# Covering a Hydrophobic Helical Surface

How does a small protein grip a surface made mostly of leucine, methionine and proline? Such side chains offer grease to bury but little to steer a partner into place, leaving polar interactions largely to exposed backbone and flanking arginines. This is the challenge that our target, a DUF3703 domain-containing protein, sets for a 71-residue helical minibinder.

Target sequence: MKAMIRQHFESELARAKAATAEQDFEAAWTALQRAHLLGQRDAIAHTVAHWHMLTLAWQQRDFKEIRGQIMPTLLAFPLTLLLGPVRQLRGGKANSNSSENSSIPEDIQQLLEQ

Starting binder: SEAAEELIAWIFPEDSVRDFLDELDEAVERVKRLPDGAYRRLFPRAFRPFKRFFRRILPIHARVRRRRARQ

This is the structural model for those sequences.
Amino acid sequence: MKAMIRQHFESELARAKAATAEQDFEAAWTALQRAHLLGQRDAIAHTVAHWHMLTLAWQQRDFKEIRGQIMPTLLAFPLTLLLGPVRQLRGGKANSNSSENSSIPEDIQQLLEQ
Amino acid sequence: SEAAEELIAWIFPEDSVRDFLDELDEAVERVKRLPDGAYRRLFPRAFRPFKRFFRRILPIHARVRRRRARQ
Repeated sequence: MKAMIRQHFESELARAKAATAEQDFEAAWTALQRAHLLGQRDAIAHTVAHWHMLTLAWQQRDFKEIRGQIMPTLLAFPLTLLLGPVRQLRGGKANSNSSENSSIPEDIQQLLEQ
Repeated sequence: SEAAEELIAWIFPEDSVRDFLDELDEAVERVKRLPDGAYRRLFPRAFRPFKRFFRRILPIHARVRRRRARQ
């Protein structure tokens, strides 16, 4: 149900904020990527996830990531409306040294399938 | 103007635009396989302006590259 996904989405956002407060930026990005996976088929949640990613990139002064988040943040709403039903899931971070989130964590998959 | 082109190229990075255009092409194929419905019928009307917009950004990147190579 969307309500269960929304609850987990909000929980991951809260986890990202807590991790940022402890300067654990790796955990903060992990939480935001999980929130992005949960919310990327909902136009509002998708935009919110990218906005938080842009904010985190700014807090880290990661100007390469800031640049990479501008286009997704601007386009998340209209693109999700257009592509949401058929879009492949992605983690949302613009500049990752790992090649991609090529696999979706099992707990996320189970939530999205319910 | 050259300044406007530099800004557009910065906001819409070339790799991101190319990845998005590829995603759009893949999405077209998935939409064709869907059952008939409102989404399938309306998708092309919204799709075309998005694709047109991003296709017009690629020549801007080519011009910016040529300009920078001459500096």

Every complex described here is a computed model, and every outcome is a prediction rather than a measurement. Each round makes one or more swaps in the parent sequence, the best binder so far.

## Around target Leu82 and Arg67

Problem: Binder Ala46, in helix 3, only grazes target Leu82. What does Ala46Gly do?

Solution: Predicted affinity decreases sharply, and no reliable complex emerges. So slight a contact explains little, but glycine may destabilize the helix. The parent sequence stays, as it does whenever a variant fails to improve on it.

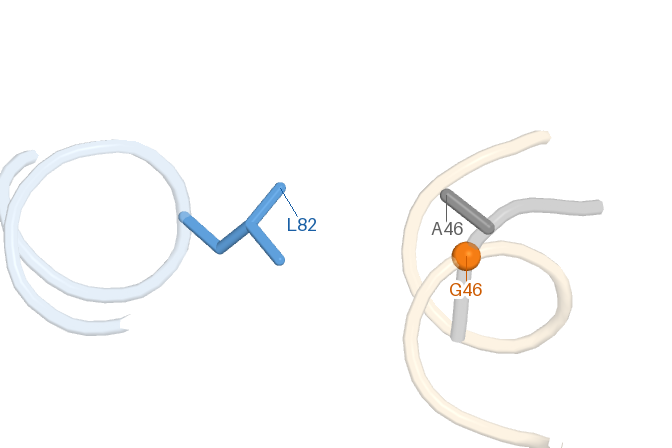
Ala46Gly beside target Leu82, with the old side chain gray, the new one orange and target residues blue. Dashes in these pictures mark polar contacts in a single prediction; the text goes by what most predictions agree on, which may be fewer bonds.

Problem: Binder Trp10 lies against target Arg67 and Ile70, its backbone hydrogen-bonding to Arg67. Binder Val31 meets target Val86, and binder Phe50 covers target Pro78, Leu79 and Leu82. How do Trp10Tyr, Val31Ile and Phe50Ala fare together?

Solution: They score far below the parent sequence, with no dependable placement. Losing the Phe50 ring is a plausible cause, though the swaps cannot be separated.

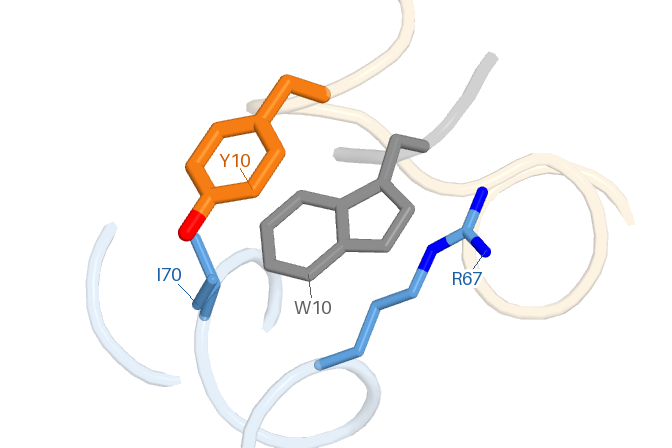
Trp10Tyr with target Arg67 and Ile70.

Problem: The backbone of binder Ala9 hydrogen-bonds to target Arg67, and binder Ser16 brushes target Met71. What if Ala9Ser and Ser16Tyr accompany Phe50Arg?

Solution: The trio is predicted to weaken binding greatly, leaving the pose uncertain. A charge may be unwelcome on the nonpolar patch that Phe50 covers, but either other swap could contribute.

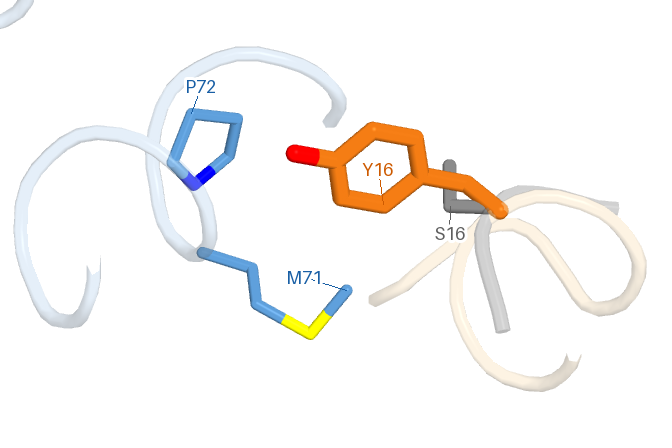
Ser16Tyr with target Met71 and Pro72.

Problem: Binder Phe43 rests on target Leu82 and Leu83. What follows from Phe43Ile?

Solution: Predicted affinity decreases, and the new contacts are unresolved. A shorter, branched side chain probably cannot match the ring's reach.

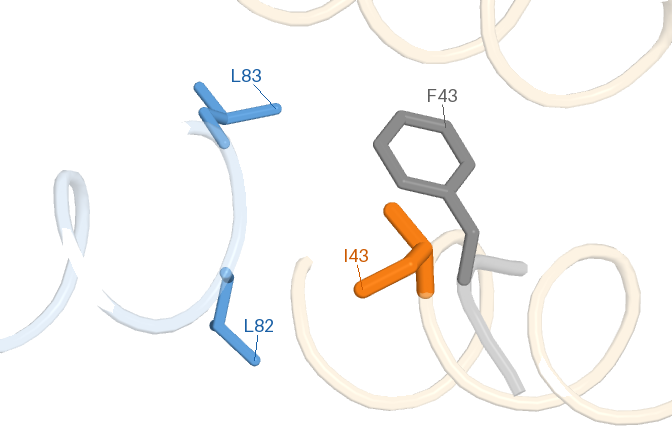
Phe43Ile with target Leu82 and Leu83.

Problem: Binder Leu42 makes no consistent contact with the target. Does Leu42Phe matter?

Solution: It scores below the parent sequence and lacks a trustworthy pose. Interface contacts do not explain this.

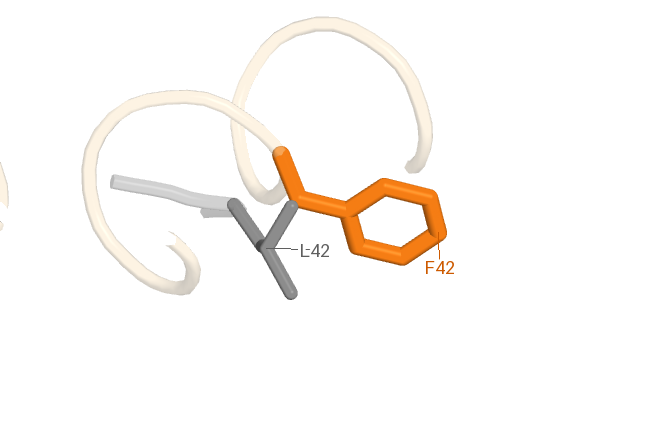
Leu42Phe, with no target residue near enough to draw.

Problem: Binder Tyr39 hydrogen-bonds to the backbone of target Leu82 and leans on target Pro85. Binder Ser16 and Phe47 skim target Met71 and Leu82, respectively. What comes of Ser16Ala, Tyr39Phe and Phe47Gly?

Solution: The set is predicted to weaken binding, with no clear docking arrangement. Phenylalanine lacks tyrosine's hydrogen-bonding hydroxyl and glycine may loosen helix 3, but neither effect is isolated.

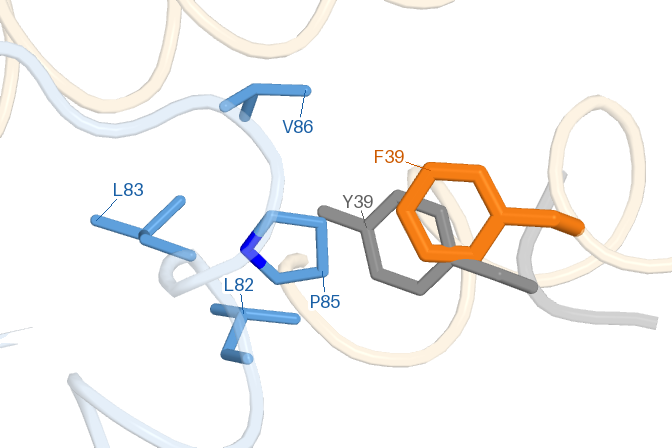
Tyr39Phe, overlaid on the earlier pose, with target Leu82, Leu83, Pro85 and Val86.

## Along target Met71, Leu82 and Leu83

Problem: Binder Ile11 lightly touches target Ile70, Met71 and Leu74, while binder Leu24 sits against target Leu83. What happens with Ile11Phe and Leu24Tyr, plus Tyr39Leu at the tyrosine just discussed?

Solution: Predicted affinity decreases steeply, and the binder cannot be placed reliably. Removing the Tyr39 hydrogen bond or crowding position 24 could each play a part.

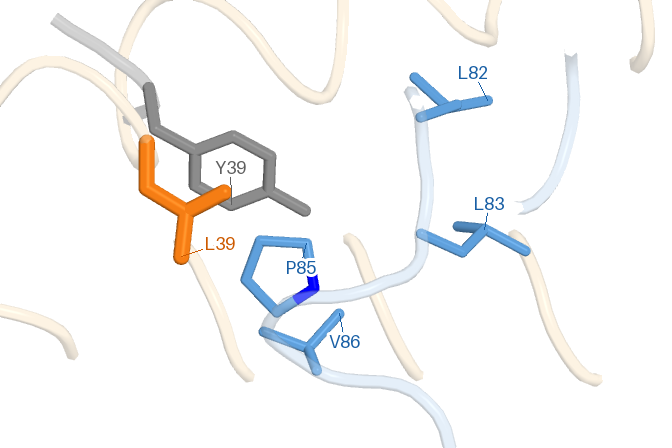
Tyr39Leu, overlaid on the earlier pose, with target Leu82, Leu83, Pro85 and Val86.

Problem: Binder Phe12 contacts target Met71. Binder Ala27, a turn beyond Leu24, just reaches target Leu83 and Val86. What about Phe12Tyr, Leu24Trp and Ala27Leu?

Solution: This variant scores far below the parent sequence, without a credible pose. Enlarging neighbors on helix 2 may overfill the space near target Leu83, although the new tyrosine could also matter.

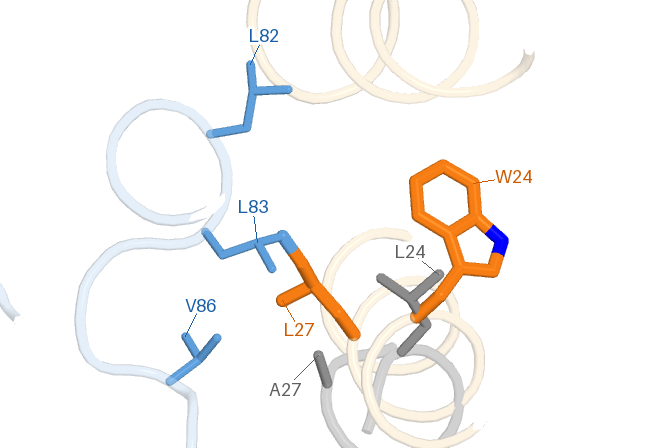
Ala27Leu and Leu24Trp with target Leu82, Leu83 and Val86.

Problem: Binder Phe47 makes only glancing contact with target Leu82. What does Phe47Arg do?

Solution: Predicted affinity increases greatly, and this becomes the parent sequence. Arg47 still only skims Leu82, but elsewhere binder Ser16, Glu23 and Leu34 settle against target Met71, Leu83 and Val86, respectively. The benefit therefore seems indirect. Perhaps a charged, helix-friendly residue suits this rim position and helps the helices seat.

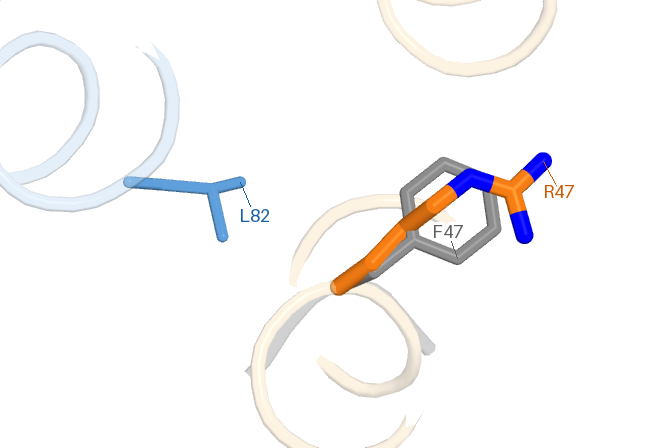
Phe47Arg with target Leu82.

Problem: Binder Ser16 now rests against target Met71. How does Ser16Gln compare?

Solution: It is predicted to strengthen binding and is carried forward. Gln16 hydrogen-bonds to the backbone of target Gly68 and contacts target Met71 and Pro72, while binder Pro13 also gains Met71. Glutamine's length likely delivers a polar group to backbone that serine cannot reach.

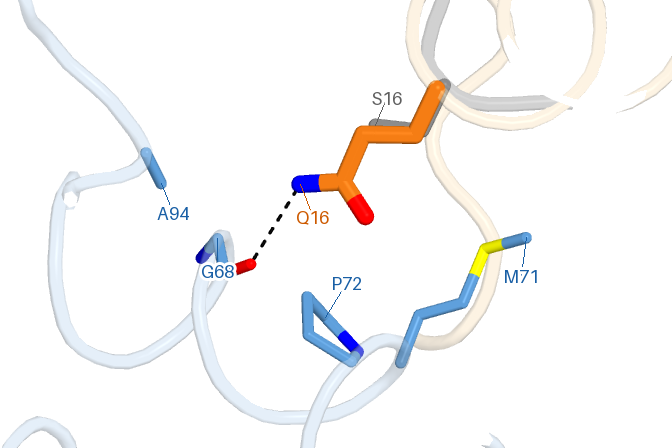
Ser16Gln with target Gly68, Met71, Pro72 and Ala94.

Problem: Binder Leu24 presses on target Leu83. What is the effect of Leu24Lys?

Solution: Predicted affinity decreases, so leucine stays. Lys24 finds no lasting contact, binder Phe20 trades target Met71 for Leu83, and binder Phe54 loses target Leu79. The charged side chain probably prefers water to this oily patch.

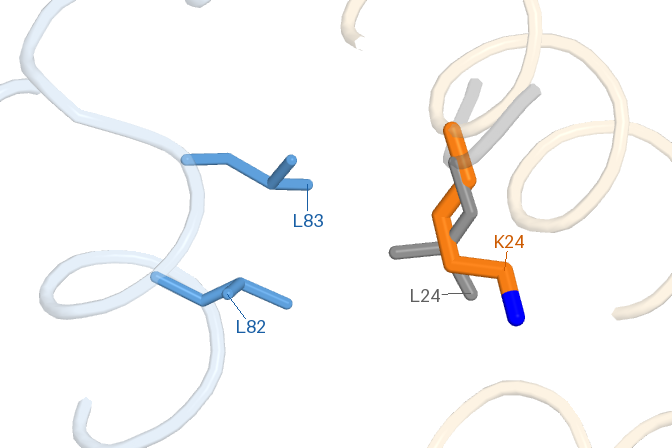
Leu24Lys with target Leu82 and Leu83.

Problem: Binder Phe43 still spans target Leu82 and Leu83. Where does Phe43Val rank?

Solution: It scores below the parent sequence. Valine scarcely reaches either leucine. Although binder Ala46 closes on target Leu82, binder Glu23 and Leu24 lose target Leu83, and binder Pro13 loses target Met71. As with isoleucine, hydrophobicity without the ring's reach seems insufficient.

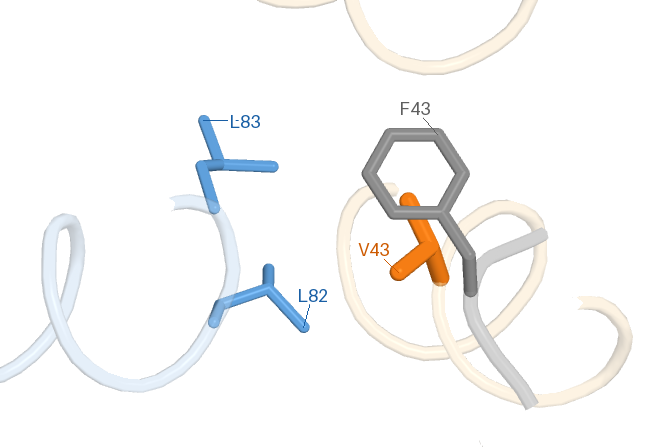
Phe43Val with target Leu82 and Leu83.

## Binder helix 2 and the loop before it

Problem: Binder Ala27 sits at the fringe of target Leu83 and Val86. What does Ala27Thr change?

Solution: Predicted affinity is about the same, and alanine is kept. Threonine fits more closely against both target residues, but partly burying its hydroxyl may offset that gain.

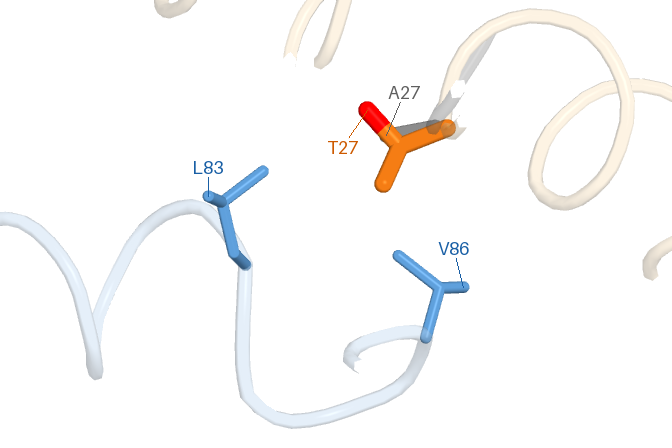
Ala27Thr with target Leu83 and Val86.

Problem: Binder Val17 lies against target Met71. What happens with Val17Ala?

Solution: It scores roughly level with the parent sequence, which stands. Ala17 hardly reaches Met71, and binder Gln16 loses its packing there too. These contacts appear dispensable, perhaps because other binder residues still surround the methionine.

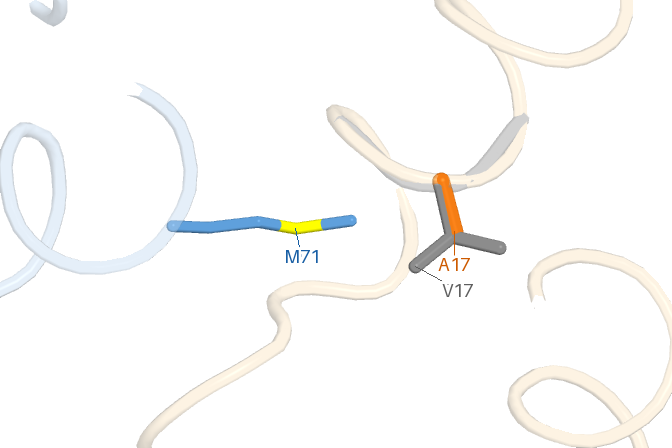
Val17Ala with target Met71.

Problem: Binder Pro13, in the loop, touches target Arg67 and Met71. How does Pro13Val fare?

Solution: The swap is predicted to weaken binding severely, and no convincing pose remains. Proline restricts its backbone as valine cannot, so it probably shapes the turn between helices 1 and 2.

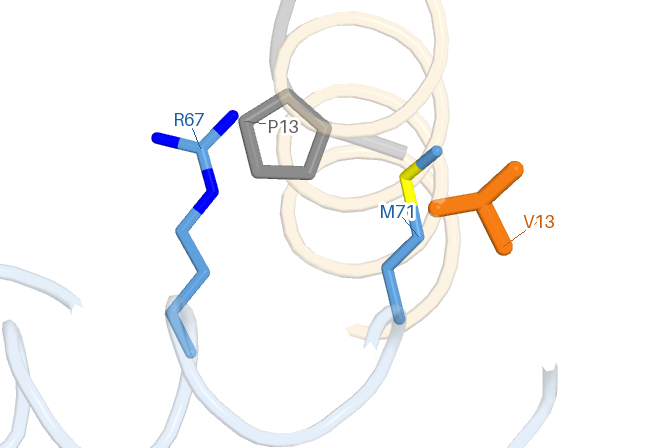
Pro13Val, overlaid on the earlier pose, with target Arg67 and Met71.

Problem: Binder Phe20 contacts target Met71 and Leu79, and binder Leu24 meets target Leu83. Binder Arg30 lies along target Val86 and Gln88, hydrogen-bonding to the Val86 backbone. What do Phe20Leu, Leu24Phe and Arg30Ser do together?

Solution: The variant scores above the parent sequence and replaces it. Leu20 keeps target Leu79, Phe24 spreads across target Leu79, Leu82 and Leu83, and Ser30 touches target Val86 without the hydrogen bond. Binder Glu23 and Phe54 lose target Leu83 and Leu79, respectively. Moving the ring one helical turn may cover the leucines better, but no single swap can take the credit.

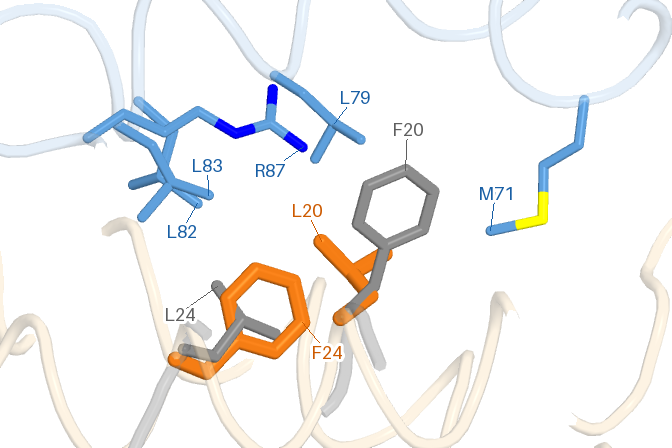
Phe20Leu and Leu24Phe with target Met71, Leu79, Leu82, Leu83 and Arg87.

Problem: With binder Phe24 bridging target Leu79, Leu82 and Leu83, what does Phe24Ile do?

Solution: Predicted affinity hardly moves, and Phe24 stays. Ile24 retains target Leu82 and Leu83, while binder Tyr39 and Glu23 gain packing against those respective leucines. Position 24 apparently needs a well-fitting hydrophobic group, which need not be aromatic.

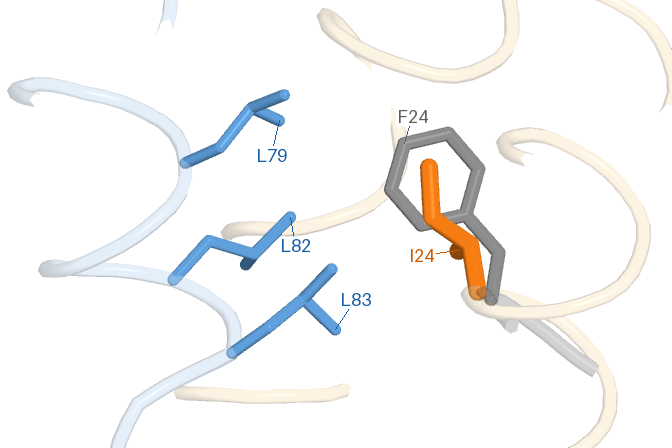
Phe24Ile with target Leu79, Leu82 and Leu83.

## The whole interface

The best design carries Ser16Gln, Phe20Leu, Leu24Phe, Arg30Ser and Phe47Arg. It scores far above the start, and its interface is predicted with confidence.

Final binder: SEAAEELIAWIFPEDQVRDLLDEFDEAVESVKRLPDGAYRRLFPRARRPFKRFFRRILPIHARVRRRRARQ

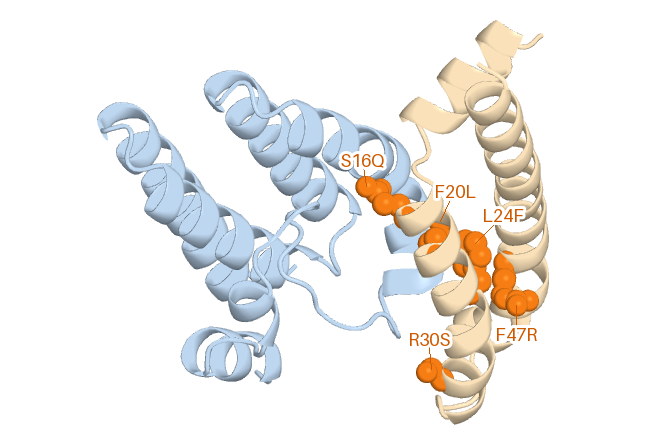
The final complex, with the target pale blue, the binder pale orange and side chains that differ from the start as orange spheres.

What does this target want? The predictions favor a hydrophobic cover over target Leu79, Leu82 and Leu83, supplied by binder Leu20, rings at 43 and 50, and phenylalanine or isoleucine at 24. Around target Arg67 and Met71, the favored design keeps binder Trp10, Phe12, Pro13 and Phe54, though of these only the proline is tested alone.

At the edges, the models favor polar groups: binder Gln16 and Tyr39 reaching target backbone, binder Glu23 forming a salt bridge with target Arg87, and arginine at the peripheral binder position 47. Binder positions 17 and 27 tolerate the small single swaps tried. The predictions argue against lysine at 24, shorter branched side chains at 43, phenylalanine at 42, glycine in helix 3, and giving up the loop proline.